# Reshaping a nanobody against the UPF0122 protein LAF_1235

A phenylalanine on a helix of LAF_1235, a UPF0122 protein from Limosilactobacillus fermentum, was the landmark of this site. Together with a second phenylalanine and two alanines, it formed a nonpolar patch on an otherwise largely polar surface.

Target sequence: MELEKNERINALFAFYQPLLTAKQNDYLQLYYADDYSLGEIATEFSVSRQAVYDNIKRTEKILEGYEQKLHLYAEFEARNQQADRIRDYVLSHYPTDQTLRDLIDGMENLEAK

Starting nanobody: EVQLVESGGGVVQPGRSLRLSCAASGFLLRGYEMHWVRQAPGKGLEWIGNIKTDGSTEYNPSLKSLVTISRDDSTNTLYLQMNSLRAEDTAIYYCARAPSGFPPGPFLRAQFKYWGKGTLVTVSS

Computed backbone of the complex, before any changes:
């Protein structure tokens, strides 16, 4: 449960990070990416543990709100699954065609930008 | 079904070398960027390095001189060669497959959709 929650919030953070404030980014990065405790973050920023918790919970809600409207993560997963199916087909049936692999790689990398 | 199975861990003396294996099934390794990561007891995940589809590799700067990643397309197996092992290299080692196009950043847990179960390496002091 806790690992599953961390994975989703980390993914949403990755997609919507540019829309967050510097403080929101700092707290989420320390908490979800670097595995800092709320107490460690509170000490680092000279605030209470409750203030850190409240900020993180509010930011999680903001990220879910962005995803509910924009679907960047869900659409990335759907496109990636289909691209994987295409890649597997190409590698199985056209194993020496580097041009096809380059085209698939190029398509997916455009979506990441 | 995509599966990754790490092996080759165990107890090893400091200064020795060890090669870990990652057997892949359900997909061809050469079509995907593959990574090695590790987790020391009580610590977070640490990225070791990758091997890209063209065979090029990148490594964590702090580990660059100690590790080499390679793959054998004929056996669909990924390798991590570790040299001059130290007590701080004690960890569970994982191989992972990255989805193409995930945003760059320090999001190791979210970046990799497929993980192996890990293999424990213990460097005795």
């Amino acid at each position: 449960m806790e690992l599953e929650k961390n994975e989703r919030i980390n993914a949403l953070f990755a997609f919507y990070q540019p829309l967050l404030t510097a403080k929101q980014n700092d707290y989420l990065q320390l908490y979800y990416a670097d595995d800092y405790s709320l107490g460690e973050i509170a000490t680092e920023f000279s605030v209470s543990r409750q203030a850190v918790y409240d900020n993180i919970k509010r930011t999680e809600k903001i990220l879910e709100g962005y995803e509910q409207k924009l679907h960047l993560y869900a659409e990335f997963e759907a496109r990636n699954q289909q691209a994987d199916r295409i890649r597997d087909y190409v590698l199985s049936h056209y194993p020496t065609d580097q041009t096809l692999r380059d085209l698939i790689d190029g398509m997916e990398n455009l979506e990441a930008k | 079904e995509v599966q990754l199975v790490e092996s080759g861990g165990g107890v090893v003396q400091p200064g020795r070398s060890l090669r870990l294996s990652c057997a892949a099934s359900g997909f061809l390794l050469r079509g995907y960027e593959m990574h090695w990561v590790r987790q020391a007891p009580g610590k977070g995940l640490e990225w070791i390095g990758n091997i890209k589809t063209d065979g090029s590799t990148e490594y964590n700067p702090s580990l660059k001189s100690l590790v080499t990643i390679s793959r054998d397309d004929s056996t669909n197996t990924l390798y991590l060669q570790m040299n001059s092992l130290r007590a701080e290299d004690t960890a569970i080692y994982y191989c992972a497959r990255a989805p193409s196009g995930f945003p760059p950043g320090p999001f190791l847990r979210a970046q990799f959709k497929y993980w192996g179960k890990g293999t424990l390496v213990t460097v005795s002091s």

Numbering is sequential along each chain and follows no antibody scheme. All structures were computed, and so was every verdict on whether a swap strengthened, weakened or maintained binding.

That phenylalanine was target F76. In the starting model, F102 in the binder's CDR3 loop lay against it and against target A11, A14 and F15, with binder P103 alongside. Binder R97 formed a salt bridge with target D84, while CDR1 followed the target helix from D84 to L91. Each mutant was made from and compared with the reference, the best design up to that point.

## L to T at position 28, R to L at 30, S to D at 100, A to P at 110

These swaps were predicted to be strongly deleterious. No reliable pose emerged, so only the old contacts offered clues. Binder L28 and R30 had touched target L91, and A110 had rested on target N10 and A11. Binder S100 had hydrogen-bonded to target E108, which might repel an aspartate.

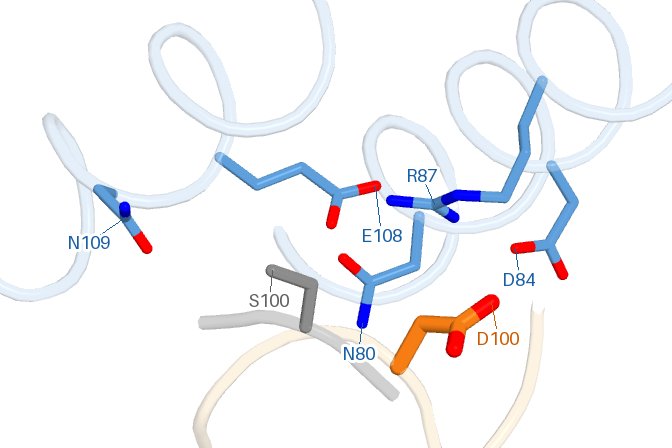
S to D at position 100 near target N80, D84 and E108, with the old side chain gray, the new one orange and target residues blue. Each close-up shows one of several predicted models, with close polar atoms joined by dashes; some don't hold up in repeat predictions, and the text doesn't count them.

## Y to R at position 32, F to M at 102

This pair was predicted to destabilize the complex severely, and the binder could not be placed with confidence. Two aromatic rings went at once: binder Y32 had lain on target D84 and R87 while hydrogen-bonding to D88, and F102 had covered the nonpolar patch. Flexible chains may have been poor substitutes for either.

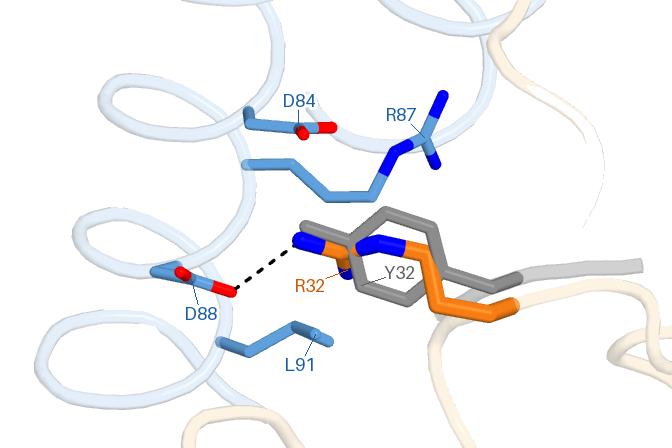
Y to R at position 32, with target D84, R87, D88 and L91.

## A to L at position 110, K to E at 113

These CDR3 swaps were predicted to be deleterious, again without a trustworthy pose. Leucine may have crowded target N10 and A11, where alanine had fitted. Binder K113 had no steady partner, though glutamate would bring negative charge toward an already acidic surface.

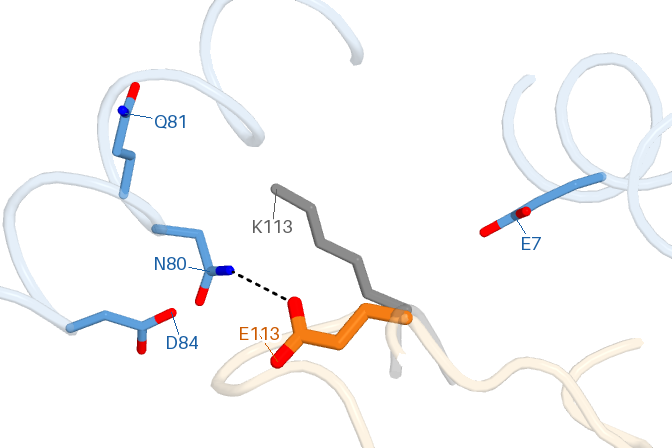
K to E at position 113, with target E7, N80, Q81 and D84.

## R to S at position 30, S to P at 100

The predicted effect was neutral, and the starting design remained the reference. Binder position 30 exchanged a hydrogen bond to the target L91 backbone for a backbone bond to target R101. Proline kept the packing on target E108 but lost serine's bonds to N80 and E108, so those seemed dispensable or compensated elsewhere.

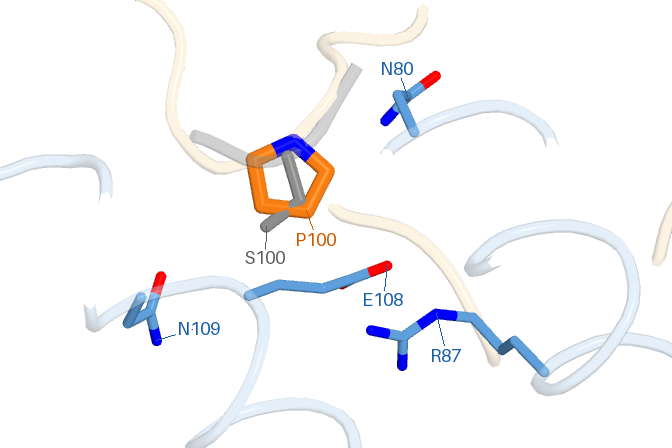
S to P at position 100, with target N80, R87 and E108.

## P to Y at position 99, S to P at 100

This mutant was predicted to stabilize the complex greatly and became the reference. Binder P99 had touched only target F76, whereas tyrosine covered both F76 and N80, and P100 rested on target E108. Binder K113 also engaged, hydrogen-bonding to target N80 and pairing with D84. A ring with a polar tip plausibly suited this border between nonpolar and polar surface, although tyrosine was never tried without the neighboring proline.

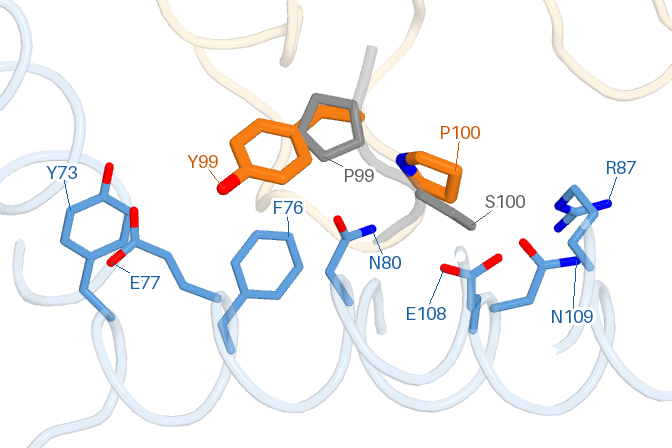
P to Y at position 99 and S to P at 100, with target F76, E77, N80 and E108.

## R to S at position 30, P to R at 104, P to I at 106, Q to A at 111

Together these were predicted to be neutral and were not kept. Binder position 106 moved from target Q29 to F13, a natural partner for isoleucine, but binder F107 lost its hold on target F13 and Y32. The gain and loss may have cancelled. Binder R104 only grazed the target, and A111 made no steady contact.

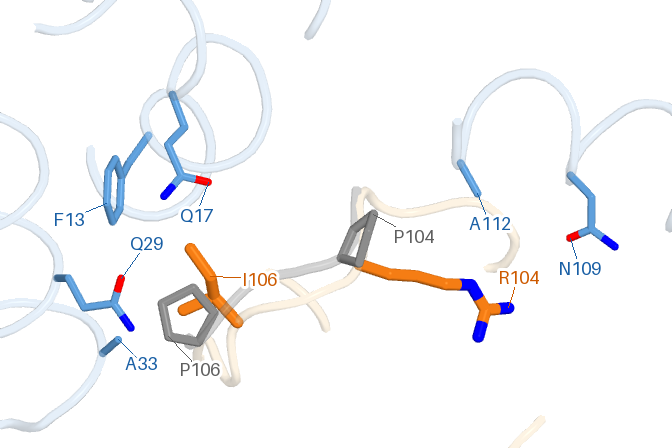
P to R at position 104 and P to I at 106, with target F13, Q29 and A112.

## Y to R at position 99, P to R at 103

The two arginines were predicted to be highly deleterious. Binder R99 found salt bridges to target E7 and E77, but the packing on F76 and N80 disappeared. The pose shifted, and binder positions 102 and 103 both lost target A14 and F15. New charge pairs apparently could not repay the uncovering of the nonpolar patch.

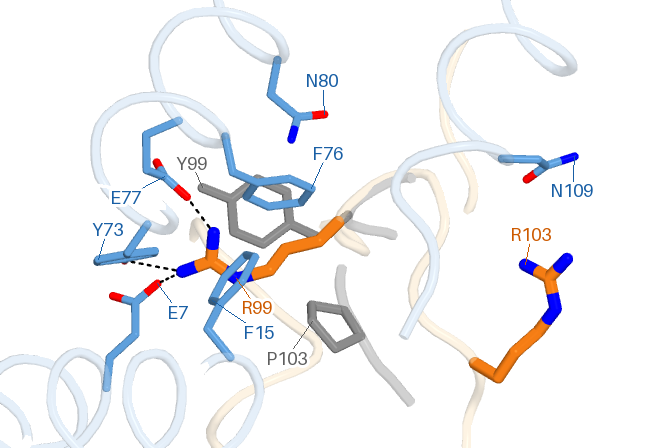
Y to R at position 99 and P to R at 103, with target E7, F15, F76 and E77.

## R to N at position 97, F to W at 102

This mutant was predicted to destabilize the complex. Tryptophan kept all of phenylalanine's partners and added target Y73, but the shorter, uncharged N97 lost the salt bridge to target D84. That loss was a plausible cause, though a cost from the larger ring could not be excluded.

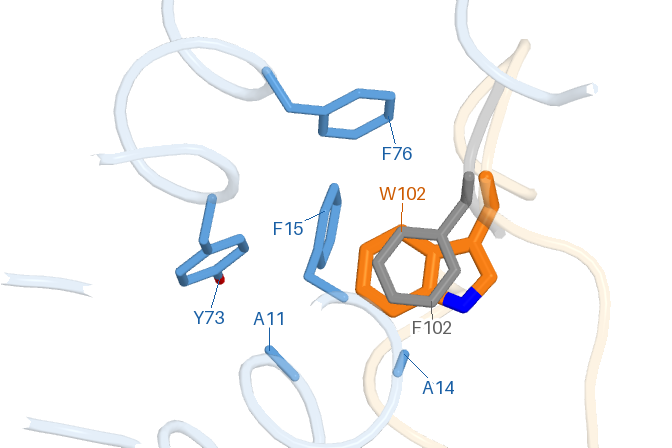
F to W at position 102, with target A11, A14, F15, Y73 and F76.

## G to W at position 31, F to L at 107

A strongly deleterious effect was predicted. Binder W31 lay on target D88 and L91, while binder L28 lost L91 and binder Y32 lost its bond to the target D84 backbone, suggesting that the indole displaced its CDR1 neighbors. In CDR3, L107 kept most of phenylalanine's contacts but no longer reached target N10.

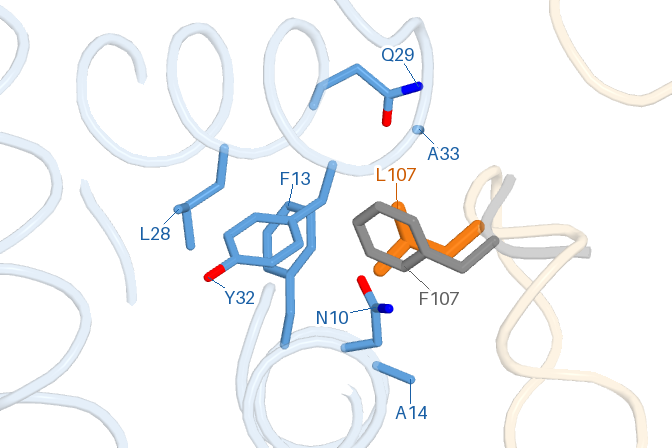
F to L at position 107, with target N10, F13, Y32 and A33.

## R to S at position 30, T to S at 53, P to R at 104, P to I at 106

This combination was predicted to be slightly beneficial, and all four swaps entered the reference. Binder S30 made a backbone hydrogen bond to target R101, and S53 in CDR2 brushed target R101 and D105. Binder I106 and L108 took over target F13 from F107, and Y99 bonded to target E77, while R104 had no steady partner. Three of these swaps had appeared in a neutral mutant, so the small gain was hard to assign.

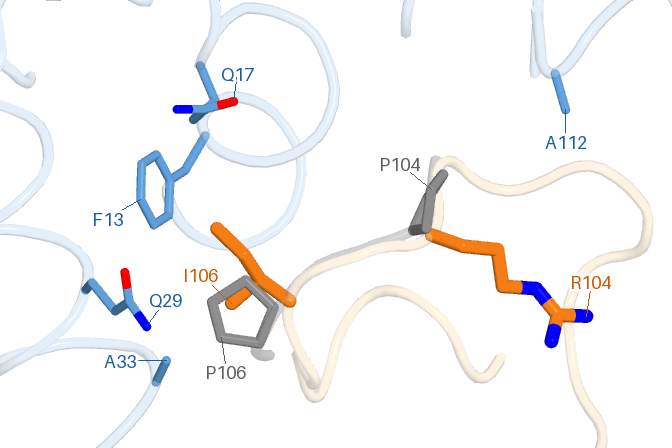
P to R at position 104 and P to I at 106, with target F13, Q17, Q29 and A112.

## Y to K at position 32, S to W at 53, F to M at 102, P to F at 103

These swaps were predicted to destabilize the complex greatly, leaving no dependable pose. As in the earlier mutant at positions 32 and 102, the binder gave up its rings against target R87 and F76. Added bulk at 53 and 103 may have compounded the loss.

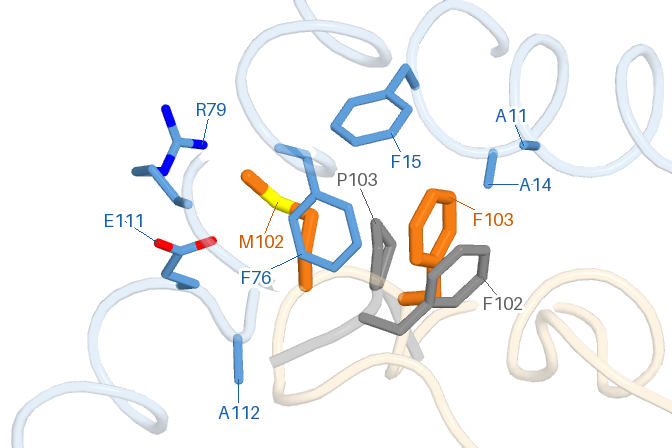
F to M at position 102 and P to F at 103, with target A14, F15 and F76.

## G to F at position 101, K to R at 113

The pair was predicted to be strongly deleterious. Both residues gained contacts, F101 with target D105, E108 and N109, and R113 through an extra salt bridge to target E77. However, binder G31, P103 and I106 lost target R87, A14 and F13, respectively. Making room for a ring in place of glycine may have strained the wider interface.

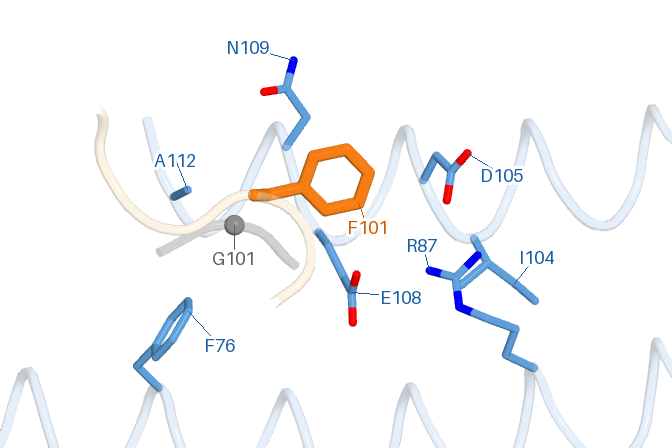
G to F at position 101, with target F76, D105, E108 and N109.

## Y to R at position 99, Q to F at 111

This mutant was predicted to be deleterious. Binder R99 still touched target F76 and formed a salt bridge with E77, but lacked tyrosine's packing on N80. Position 111 had no steady contact before or after, which pointed tentatively to the loss of the ring at 99.

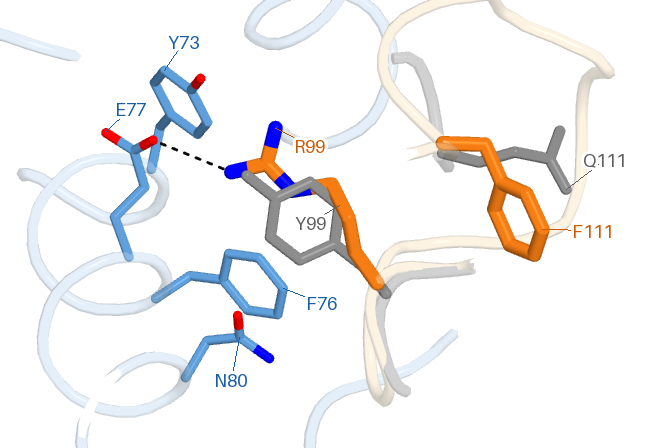
Y to R at position 99 and Q to F at 111, with target F76, E77 and N80.

## S to Y at position 53, Y to R at 99, P to I at 103, L to Y at 108

Severe destabilization was predicted for this set. Binder Y53 and Y108 hydrogen-bonded to target D102 and Q17, respectively, and R99 paired with target E7 and E77. Yet I103 only skimmed target A14 and F15, and Y108 lacked leucine's packing on target N10 and A33. Again, polar gains seemed not to offset poorer packing.

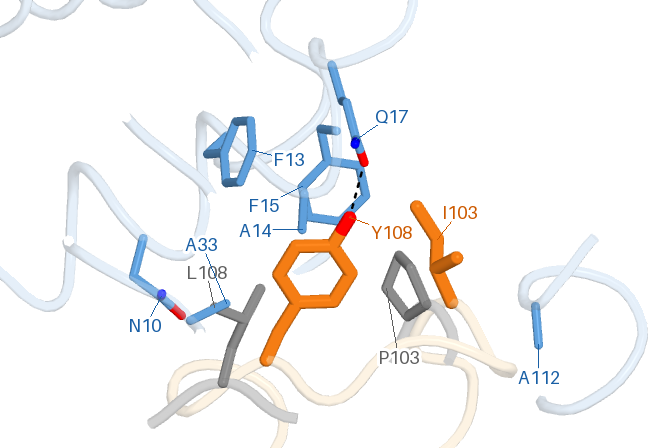
P to I at position 103 and L to Y at 108, with target F13, A14, F15 and Q17.

## G to T at position 31, A to L at 110

Enlarging these two small residues was predicted to be highly deleterious. The pose shifted: binder position 31 left target R87 for D105, and L110 reached target E7 but lost A11 and the backbone bond to N10. Both original residues had bonded through their backbones, a close approach that probably left little room.

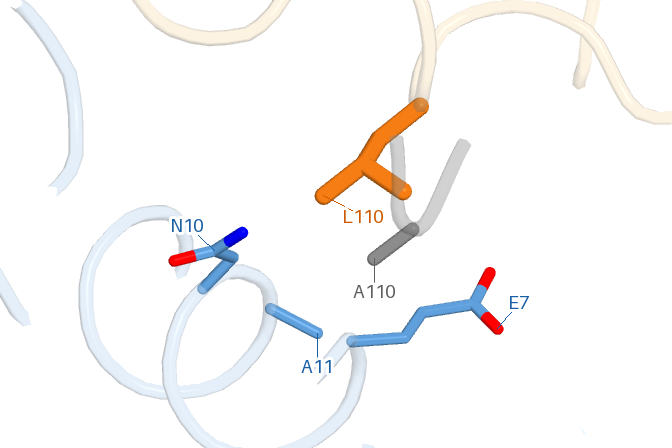
A to L at position 110, with target E7, N10 and A11.

## F to W at position 107, R to K at 109

These conservative CDR3 swaps were predicted to be beneficial and were carried into the reference. Tryptophan, like phenylalanine, only brushed target A33. Lysine kept the backbone bond to target N10 and shed both arginine's unfavorable approach to target K5 and its salt bridge to D35. The contacts did not clearly explain the gain.

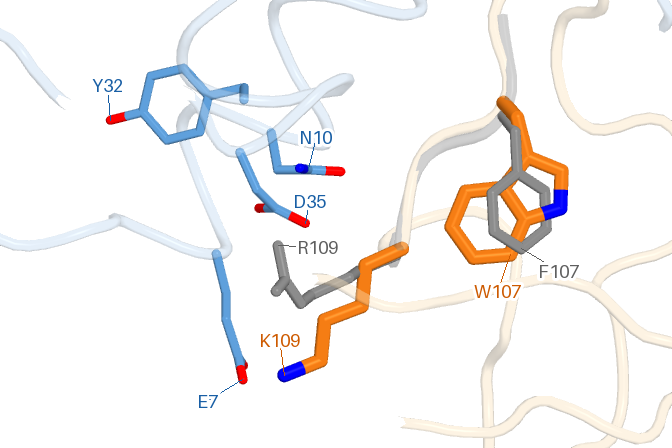
F to W at position 107 and R to K at 109, with target N10, Y32 and D35.

## S to Y at position 30, G to N at 101, K to S at 109, A to I at 110

This mutant was predicted to destabilize the complex strongly. Binder Y30 gained packing on target L91 and R101, and N101 bonded to target E108 and N109. However, backbone hydrogen bonds vanished from binder position 101 to target A112, from 109 and 110 to target N10, and from 31 to target R87. Those probably mattered more than the additions.

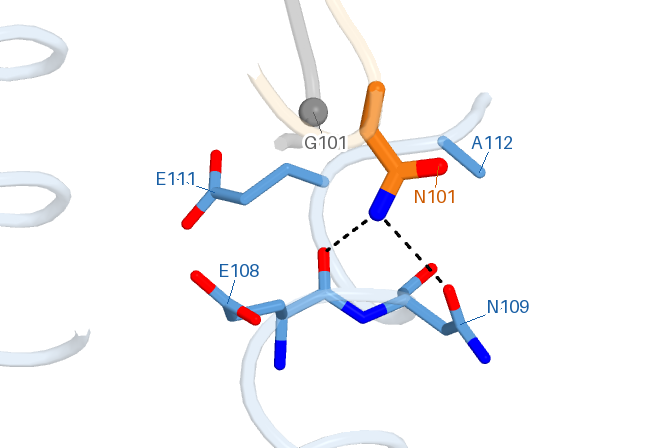
G to N at position 101, with target E108, N109, E111 and A112.

## G to Y at position 31, A to Y at 110

The two tyrosines were predicted to be severely deleterious. In a shifted pose, binder Y31 left target R87 for the stretch from D102 to N109, and binder L28 and Y32 lost their usual packing. Y110 held target N10 but lost A11. This fitted the idea that one or both positions lacked space.

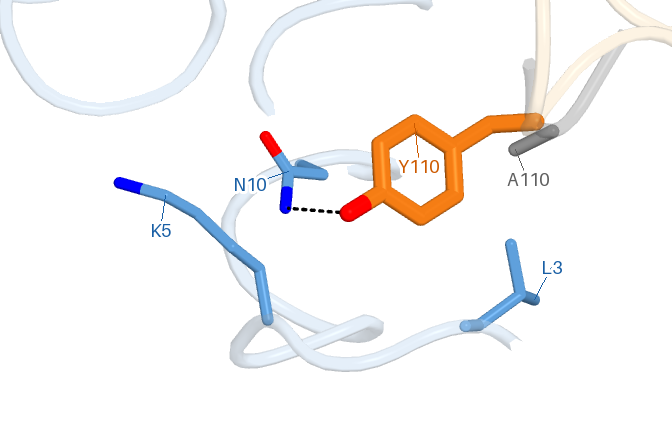
A to Y at position 110, with the old binder laid onto the new pose beside target L3, K5 and N10.

## S to I at position 30, S to T at 53, G to F at 101, K to R at 113

The prediction here was strongly deleterious. Binder F101 nestled among target F76, R79, N80, E108 and L110 but gave up glycine's backbone bond to A112, while CDR1 lost packing on target D84 and L91. Binder R113 kept the salt bridge to D84, and positions 30 and 53 stayed peripheral. Bulk at 101 was again a likely culprit, though never tested alone.

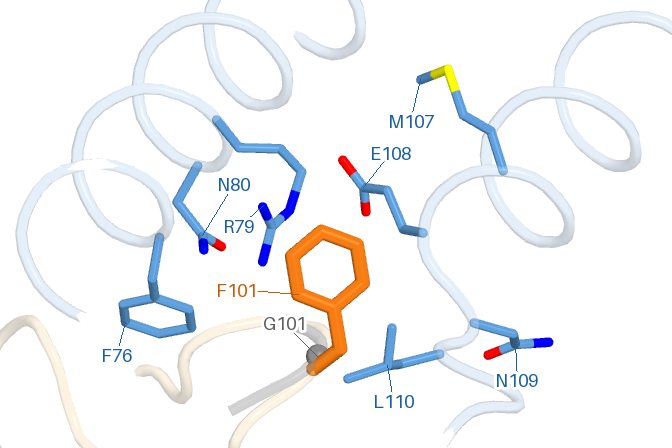
G to F at position 101, with target F76, R79, N80 and E108.

## The resulting design and what the predictions favored

The best design was the mutant that introduced W107 and K109, which also inherited S30, S53, Y99, P100, R104 and I106. It was predicted to form a far more stable complex than the starting nanobody, with a confidently modelled interface.

Final sequence: EVQLVESGGGVVQPGRSLRLSCAASGFLLSGYEMHWVRQAPGKGLEWIGNIKSDGSTEYNPSLKSLVTISRDDSTNTLYLQMNSLRAEDTAIYYCARAYPGFPRGIWLKAQFKYWGKGTLVTVSS

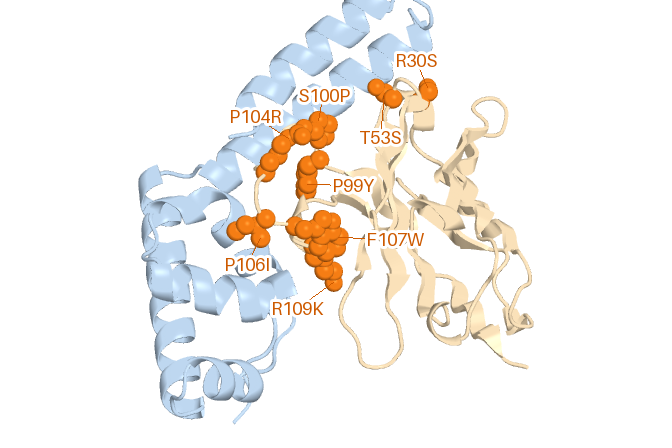
The whole final complex, with the target pale blue, the binder pale orange and side chains that differ from the start as orange spheres.

The predictions favored a CDR3 that covered the target's nonpolar surface: F102 and P103 on the patch around target A14 and F15, Y99 across target F76 and N80, P100 against target E108, and aliphatic I106 and L108 on target F13. Around this core, they favored basic R97 and K113 facing target D84, with binder Y32 and L28 along the target helix from D84 to L91. W107 and K109 were favored as a pair, for unclear reasons.

Small residues were preferred where the binder backbone met the target: G31 at target R87, G101 at target A112 and A110 at target N10. Every mutant that enlarged one of these fared worse, as did every one that replaced binder Y32, Y99, F102 or P103, although always alongside other swaps. The predictions therefore argued against adding bulk at those close approaches, and against trading ring packing for extra salt bridges.